# Nanobody mutations at a helical surface of a DUF86 protein

The target is a DUF86 domain-containing protein from Actinomycetes. Its binding site is mostly helical, with a nonpolar patch, several acidic side chains and adjoining loops.

Target sequence: MPGPCMRREFLILSELRDAAIAARDLVGDLSAPDINADPMRRAALLWQFTVLGEAANQIPDGIRDANPQIPWRAASRMRNRIVHGYWDIDVETLVATAADDLPAMIAELEALIGQFT

Starting nanobody sequence: QVQLVESGGGLVQAGGSLRLSCAASGFTFSINRMRWYRQAPGKEREWVAAISSDGGSTYYADSVKGRFTISRDNAKNTVYLQMNSLKPEDTAVYYCNVLLKEGPFIRRKYWGQGTQVTVSA

Backbone model:
């Protein structure tokens, strides 16, 4: 469905992919103690997970239902935990998620985004 | 069922050494990072050390660097904490811990029962 209406979904999907890439790259090979010792990197990582979850929440149900391999709801729930619980943020979980879950999610998002082009 | 069982704690004089063990079962030990934490009376539980799944990378809190060594034996599903040059401020219950993946974006921490380390002056 090319046209202006599909442009919005493409842009949200692109923002989602870009946030996932940024979060993955902010972590790289670093450990949770490394992240905690670098307040600016920690803040950037939290922001990227917030963007990731908010973008996932904005994707229309039709797209989410057709692509259940992408963890839309889990990403949205992680964003909610960050926003509502910043005093008790579990950086170990964020680092593990970026290392273990984001690479596959990025690949799935790129395949989905390719369907729009 | 995930189980983590710490042992090797006890009473030791300052300057002494202890070796803690944590026997693990109920999950695939060899692919998971392992961690030690401690909790002194009236204080929050604090991270002490961590080790990668293959043992190639180790990490320490500043308060224990150079004195404590974390290691693991994947054949025995056991992680160790060698504690040297012990100080009274090392007195705490020591816990081992694993962070397990339970789904996309979902991790859960599992804790052992802990083992008491008491360091006398």
């Amino acid at each position: 469905m090319p046209g202006p209406c599909m442009r919005r979904e493409f842009l949200i999907l692109s923002e989602l992919r870009d946030a996932a890439i940024a979060a993955r790259d902010l972590v790289g090979d670093l450990s949770a103690p490394d992240i905690n010792a670098d307040p600016m990197r920690r803040a950037a990582l939290l922001w990227q997970f917030t963007v990731l979850g908010e973008a996932a929440n904005q994707i229309p149900d039709g797209i989410r239902d057709a692509n259940p391999q992408i963890p839309w709801r889990a990403a949205s729930r992680m964003r909610n935990r960050i926003v509502h619980g910043y005093w008790d943020i579990d950086v170990e979980t964020l680092v593990a998620t970026a290392a273990d879950d984001l690479p596959a999610m990025i690949a799935e998002l790129e395949a989905l985004i390719g369907q729009f082009t | 069922q995930v189980q983590l069982v710490e042992s090797g704690g006890g009473l030791v004089q300052a300057g002494g050494s202890l070796r803690l063990s944590c026997a693990a079962s109920g999950f695939t030990f060899s692919i998971n990072r392992m961690r030690w934490y401690r909790q002194a009376p009236g204080k929050e539980r604090e991270w002490v050390a961590a080790i990668s799944s293959d043992g190639g990378s180790t990490y320490y809190a500043d308060s224990v660097k150079g004195r404590f060594t974390i290691s693991r034996d994947n054949a025995k599903n056991t992680v160790y904490l060698q504690m040297n040059s012990l100080k009274p401020e090392d007195t705490a219950v020591y816990y081992c811990n694993v962070l397990l993946k339970e789904g996309p974006f979902i991790r859960r921490k599992y804790w052992g029962q802990g083992t008491q380390v008491t360091v006398s002056a």

All structures and binding effects described here are computed, and however plausible, none has been measured. Numbering runs sequentially along each chain and follows no antibody scheme. Every mutation is in the nanobody, and each mutant is made from and compared with the incumbent, the best design so far.

## CDR3 against the helical face

The first mutant changes tyrosine 59 to lysine in CDR2 and phenylalanine 105 to tyrosine in CDR3. Tyr59 rests on target Ser31, while Phe105 sits among target Leu52, Pro71, Met78, Leu102, Met105 and their neighbors. The pair is computed to be unfavorable, and no reliable pose emerges. Burying a hydroxyl in that nonpolar pocket may be costly, but the two mutations are not separated.

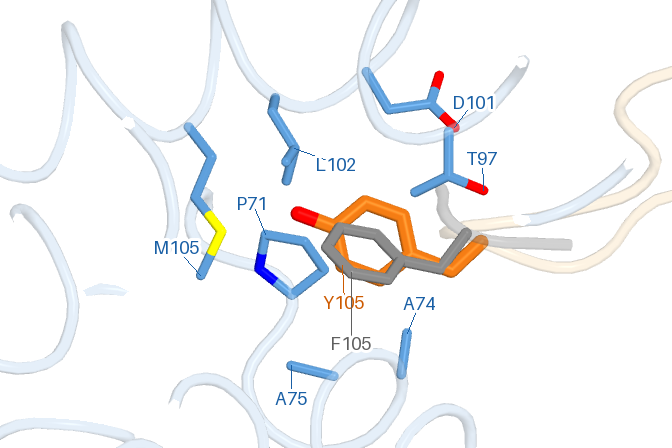
Phenylalanine 105 to tyrosine, with the old side chain gray, the new one orange, and target residues including Pro71, Leu102 and Met105 blue. In every panel, a dashed line is a polar contact in that particular model; only those that persist from model to model count as bonds in the text.

Leucine 99 to arginine replaces a CDR3 side chain lying against target Glu92. The mutation is predicted to diminish binding. Although arginine could in principle pair with the glutamate, the complex cannot be modelled with confidence, which suggests that fit matters more here than charge.

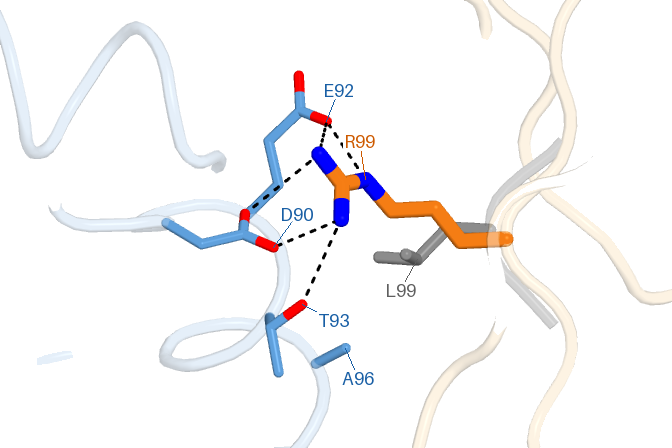
Leucine 99 to arginine beside target Asp90, Glu92, Thr93 and Ala96.

Arginine 107 to tyrosine alters a CDR3 residue that forms salt bridges with target Asp100 and Asp101, touches Thr93 and Ala96, and hydrogen-bonds to the Ala96 backbone. The change is computed to be favorable, and this mutant becomes the incumbent. Tyr107 keeps the Thr93 and Ala96 contacts, adds target Thr97 and hydrogen-bonds to Asp101, while binder Lys101 gains a bond to the target Asp100 backbone. A ring lying along the helix plausibly repays the lost salt bridges.

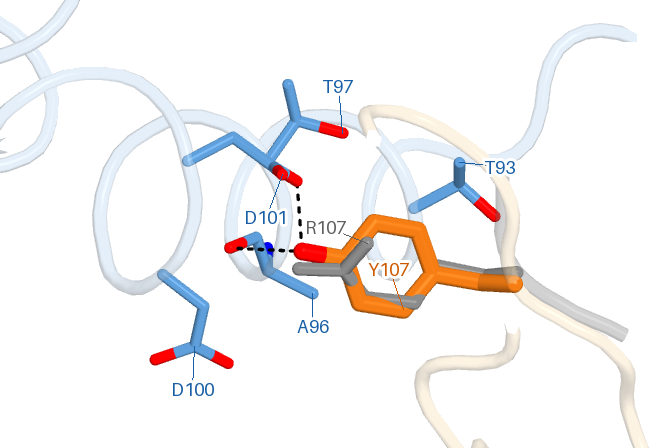
Arginine 107 to tyrosine with target Thr93, Ala96, Thr97, Asp100 and Asp101.

The next mutant combines phenylalanine 105 to glutamine with lysine 109 to tyrosine. Phe105 fills the nonpolar pocket, and Lys109 in CDR3 pairs with target Asp90. Together the mutations are predicted to diminish binding greatly, leaving no dependable pose. A polar amide probably suits the pocket poorly, though removing the lysine's charge may also contribute.

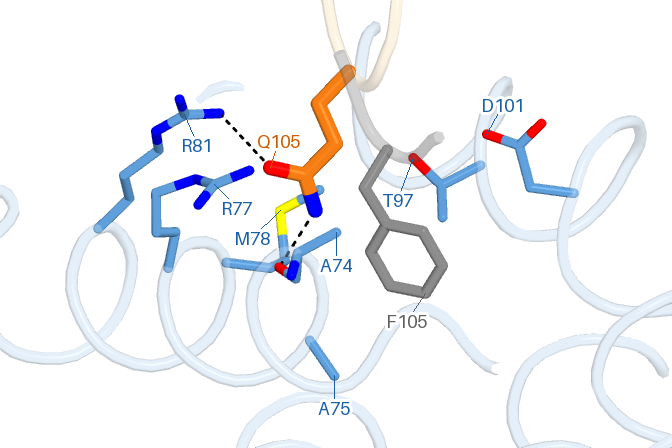
Phenylalanine 105 to glutamine near target Ala74, Ala75, Met78 and Asp101.

Leucine 99 to valine shortens the side chain that meets target Glu92. This is computed to be strongly unfavorable, and the nanobody's placement becomes uncertain. Nonpolar character alone seems insufficient, perhaps because valine branches close to the backbone and lacks leucine's reach.

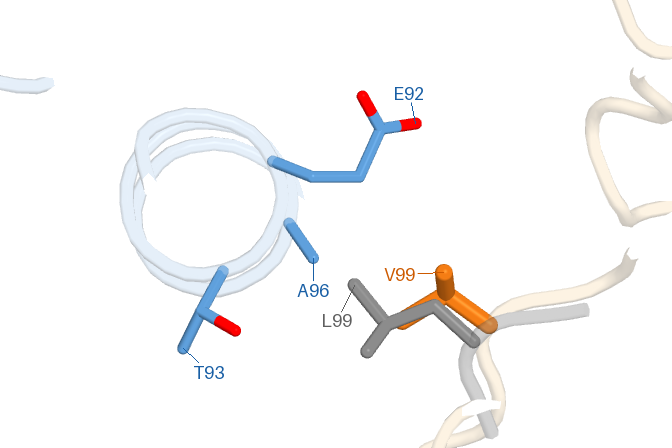
Leucine 99 to valine next to target Glu92, Thr93 and Ala96.

Leucine 99 to tyrosine is then paired with tyrosine 107 to phenylalanine. Leu99 contacts target Glu92, and Tyr107 lies along the helix while bonding to target Asp101. The computed effect is strongly unfavorable, with no trustworthy model of the complex. A ring may crowd position 99, and phenylalanine lacks a hydroxyl to offer the aspartate, so either could be responsible.

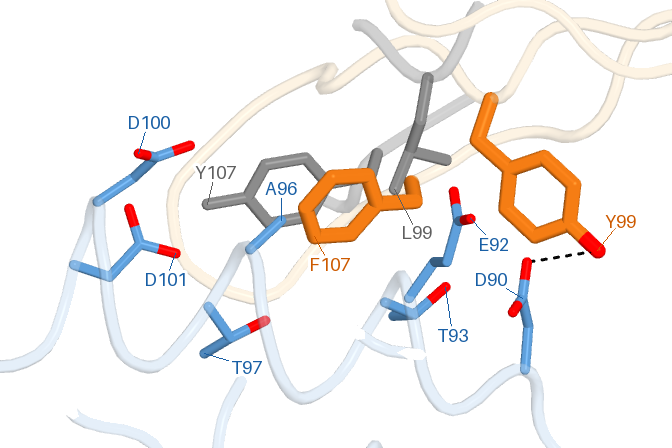
Leucine 99 to tyrosine and tyrosine 107 to phenylalanine, with target Glu92, Ala96, Thr97 and Asp101.

Lysine 109 to histidine exchanges the residue that forms a salt bridge with target Asp90. It is predicted to boost binding and is carried forward. His109 hydrogen-bonds to Asp90 and leans against target Glu92, although binder Pro104 loses contact with target Pro71. The compact ring may suit this acidic edge by providing both a polar partner and a packing surface.

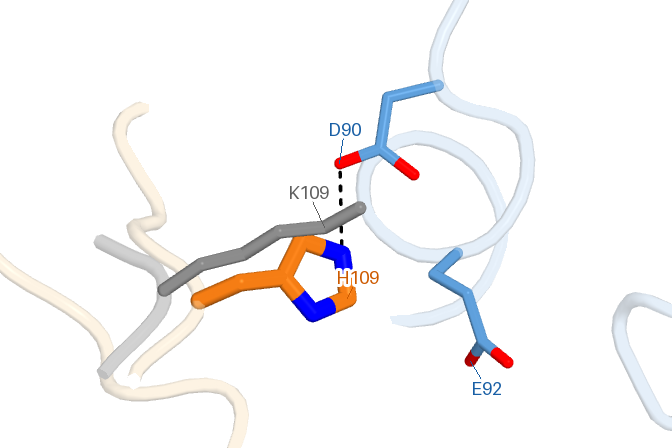
Lysine 109 to histidine beside target Asp90 and Glu92.

## CDR1, CDR2 and the middle of CDR3

Arginine 33 to lysine in CDR1 accompanies serine 57 to lysine in CDR2. Neither original residue makes a persistent contact with the target. The pair is computed to be favorable, and both lysines enter the incumbent. Lys33 only grazes target Val95, as Lys57 does target Asp29, so the contacts do not explain the gain.

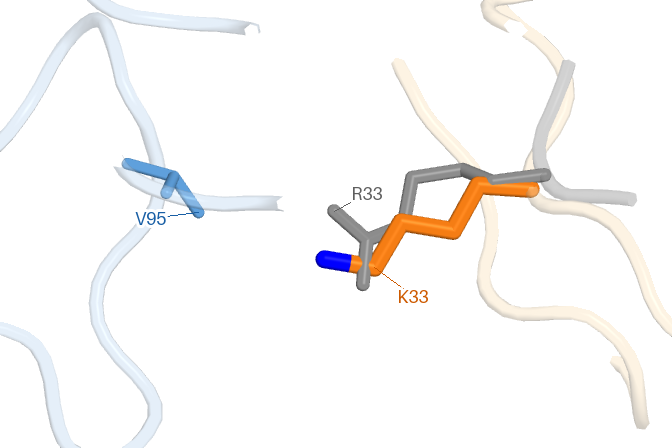
Arginine 33 to lysine near target Val95.

Lysine 57 to arginine changes the side chain that brushes target Asp29. Predicted binding is essentially unchanged, and Lys57 stays. Arg57 lies against Asp29 and forms a salt bridge with it, but an ion pair at the rim may earn little more than it costs in lost hydration.

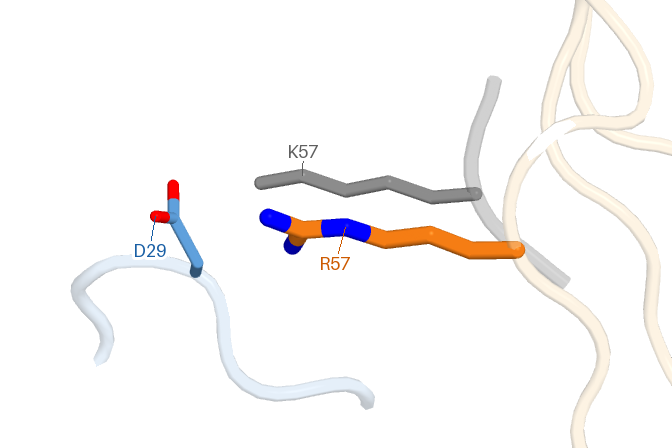
Lysine 57 to arginine beside target Asp29.

Phenylalanine 105 to arginine replaces the pocket residue, whose backbone now bonds to target Arg81 and Asp101. The mutation is predicted to diminish binding sharply, and no convincing pose is found. Made alone, it shows that this position is sensitive, probably because nonpolar walls cannot compensate for burying a charge.

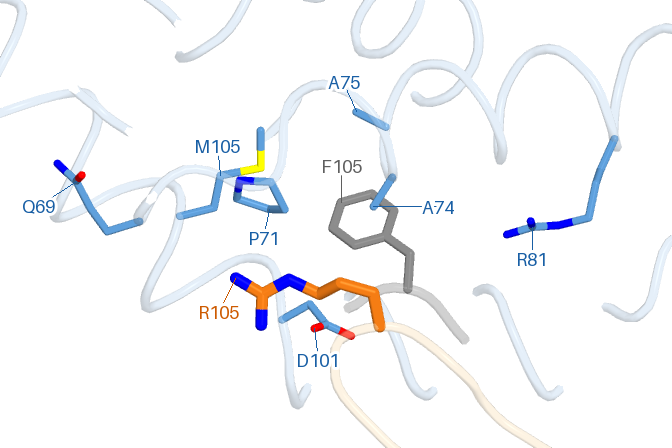
Phenylalanine 105 to arginine, overlaid on the earlier design's pose, with target Pro71, Ala74, Arg81, Asp101 and Met105.

Arginine 35 to glycine in CDR1 comes with glycine 103 to glutamine in CDR3. Arg35 forms a salt bridge with target Glu92, whereas Gly103 scarcely reaches target Asp101. The combination is predicted to boost binding and becomes the incumbent. Gly35 has no lasting target contact, and Gln103 still only skims Asp101.

Elsewhere, binder Lys33 gains a hydrogen bond to target Ser31, and binder Tyr59 meets target Pro33 and bonds to Asp34. The bonds from binder Lys101 to target Asp100 and from binder Phe105 to target Arg81 disappear. Removing the bulky arginine may let the nanobody settle toward target Ser31 and Asp34, but neither mutation can be credited alone.

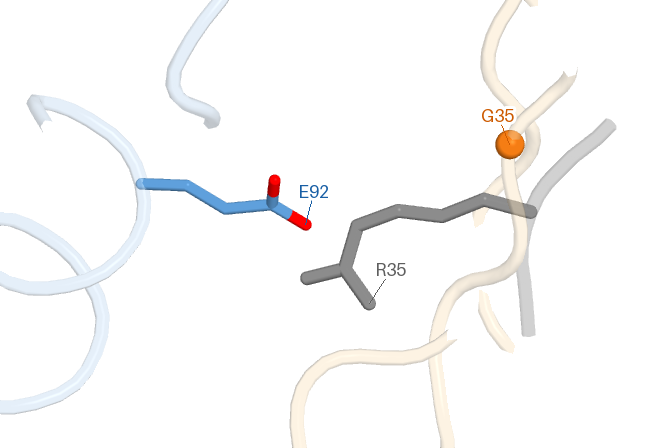
Arginine 35 to glycine next to target Glu92.

## The pocket, the adjoining helix and the rim

Phenylalanine 105 to valine and tyrosine 107 to lysine alter both the ring in the pocket and the ring over target Thr93, Ala96, Thr97 and Asp101. This mutant is computed to be strongly unfavorable and has no well-defined pose. Valine probably underfills the pocket and lysine lacks a flat face, though their shares of the loss are unknown.

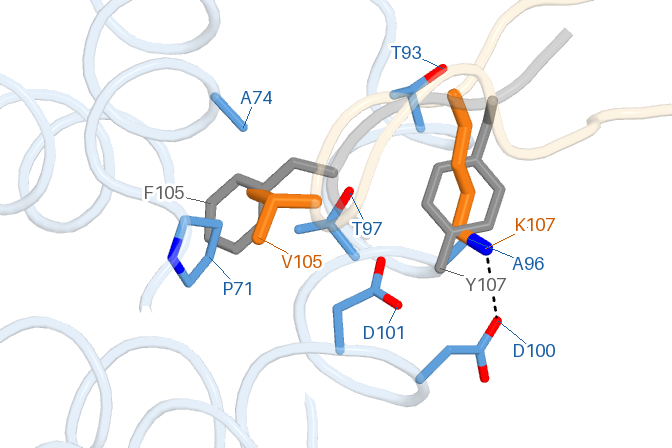
Phenylalanine 105 to valine and tyrosine 107 to lysine, with target Pro71, Ala74, Ala96, Thr97 and Asp101.

Another mutant joins leucine 99 to alanine, at the contact with target Glu92, with phenylalanine 105 to tyrosine in the pocket. It is predicted to diminish binding greatly, and its docking is unresolved. Lost packing at position 99 and a buried hydroxyl at position 105 are both plausible causes.

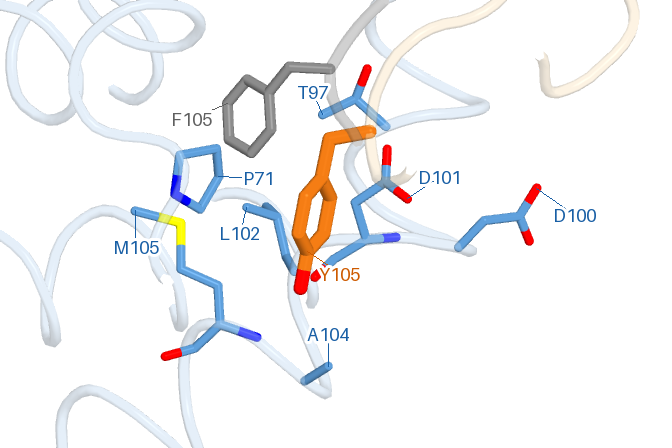
Phenylalanine 105 to tyrosine, overlaid on the earlier design's pose, with target Pro71, Asp101, Leu102 and Met105.

Lysine 33 to tryptophan is combined with tyrosine 107 to histidine. Lys33 bonds to target Ser31, and Tyr107 to target Asp101 and the Ala96 backbone. The result is computed to be strongly unfavorable. Trp33 rests on Ser31 without a hydrogen bond. His107 touches target Ala96 and Thr97 and bonds to Asp100, but loses Thr93 and both of tyrosine's hydrogen bonds. The smaller ring may span the helix less well, although the tryptophan could also be costly.

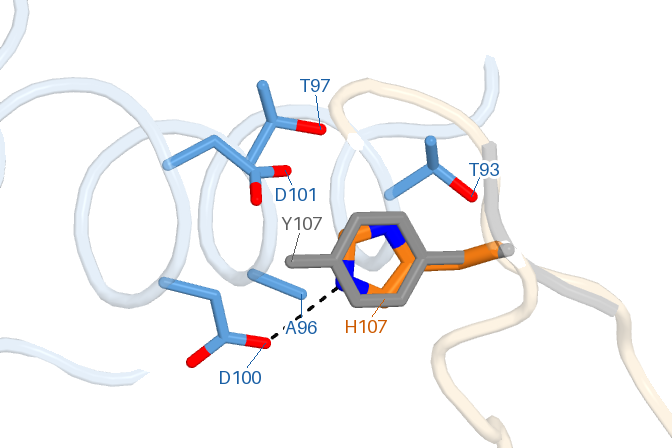
Tyrosine 107 to histidine with target Thr93, Ala96, Thr97, Asp100 and Asp101.

Tyrosine 59 to asparagine is made together with proline 104 to alanine. Tyr59 covers target Ser31, Pro33 and Asp34, bonding to the last, and Pro104 in CDR3 again touches target Pro71. The pair is computed to be roughly neutral and is not retained. Asn59 bonds to Ser31 and Asp34 and still meets Pro33, while binder Ala104 contacts target Pro71 and Asp101. Binder Lys57 gains a salt bridge with Asp34 as binder Lys33 loses its Ser31 bond, so the gains and losses may cancel.

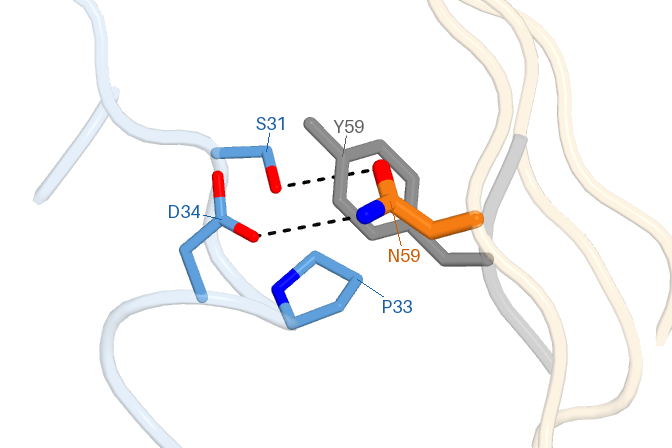
Tyrosine 59 to asparagine beside target Ser31, Pro33 and Asp34.

Tyrosine 107 to arginine and histidine 109 to arginine replace two rings, one along the target helix from Thr93 to Asp101 and one at target Asp90 and Glu92. Together they are predicted to diminish binding greatly. Arg107 forms salt bridges with target Asp100 and Asp101, Arg109 does so with Asp90 and Glu92, and binder Phe105 gains contact with target Phe49. These additions apparently cannot replace the ring packing and the bond to the target Ala96 backbone.

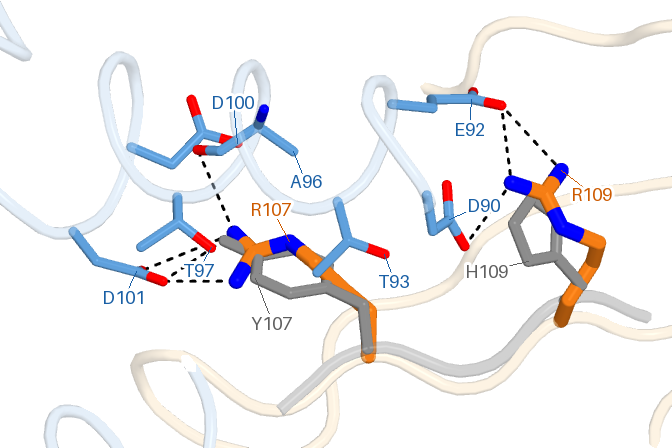
Tyrosine 107 to arginine and histidine 109 to arginine, with target Asp90, Glu92, Asp100 and Asp101.

Tyrosine 107 to arginine is also made alone, at the same contacts with target Thr93, Ala96, Thr97 and Asp101. It is computed to be unfavorable. Arg107 bridges to target Asp100 and Asp101 and bonds to Thr97, but the Thr93 contact and Ala96 backbone bond are gone, as is the bond from binder Lys33 to target Ser31. Tyrosine's fit again seems to outweigh charge pairing, and the milder loss suggests that Arg109 adds to the preceding mutant's penalty.

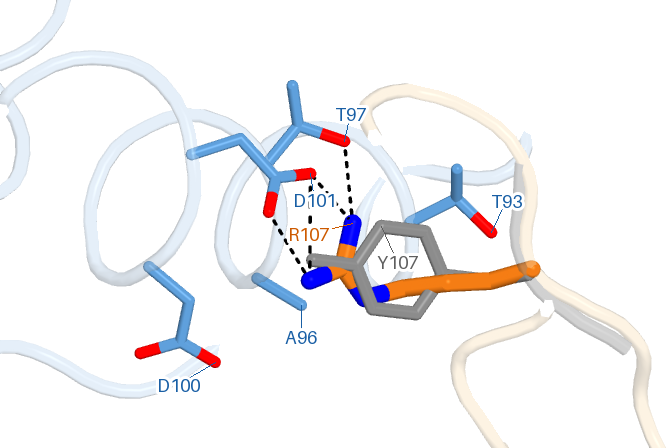
Tyrosine 107 to arginine with target Thr93, Ala96, Thr97, Asp100 and Asp101.

## The interface as a whole

The best design is the incumbent carrying Lys33, Gly35, Lys57, Gln103, Tyr107 and His109. It is computed to be far more favorable than the starting nanobody, and its interface is predicted with confidence.

Final nanobody sequence: QVQLVESGGGLVQAGGSLRLSCAASGFTFSINKMGWYRQAPGKEREWVAAISSDGGKTYYADSVKGRFTISRDNAKNTVYLQMNSLKPEDTAVYYCNVLLKEQPFIYRHYWGQGTQVTVSA

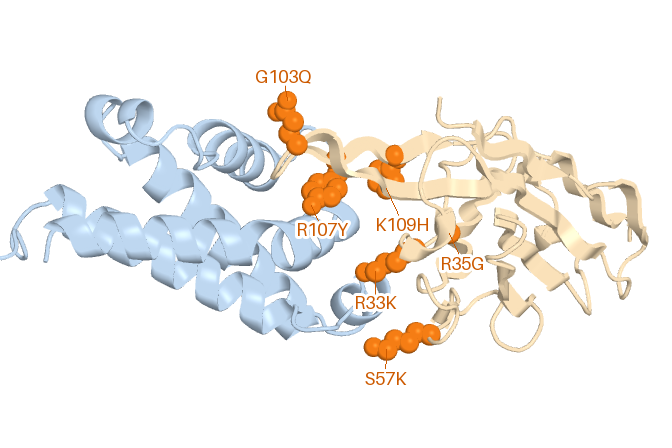
The final complex, with the target pale blue, the nanobody pale orange and the side chains that differ from the start as orange spheres.

The predictions favor an interface carried by CDR3. Binder position 105 suits phenylalanine, a nonpolar ring for the pocket around target Met78 and Leu102. Position 107 suits tyrosine, which covers the helix and hydrogen-bonds to it. Position 99 prefers leucine against target Glu92, and position 109 prefers histidine beside target Asp90 and Glu92.

Binder Lys33 and Tyr59 add hydrogen bonds at the rim, where positions 57 and 59 appear to tolerate some polar alternatives. Binder Tyr37, Trp47 and Ile106 contact target Glu92, Pro33 and Ala74, respectively, but remain untested. The mutations at 33 and 57, and those at 35 and 103, are supported only as pairs.

The predictions argue against shortening or charging Leu99 and against replacing Phe105, since every mutant lacking that phenylalanine fares worse, though only arginine is tested there alone. They also disfavor trading the rings at 107 and 109 for arginines. Acidic as this site is, close packing with well-placed hydrogen bonds is predicted to serve it better than additional salt bridges.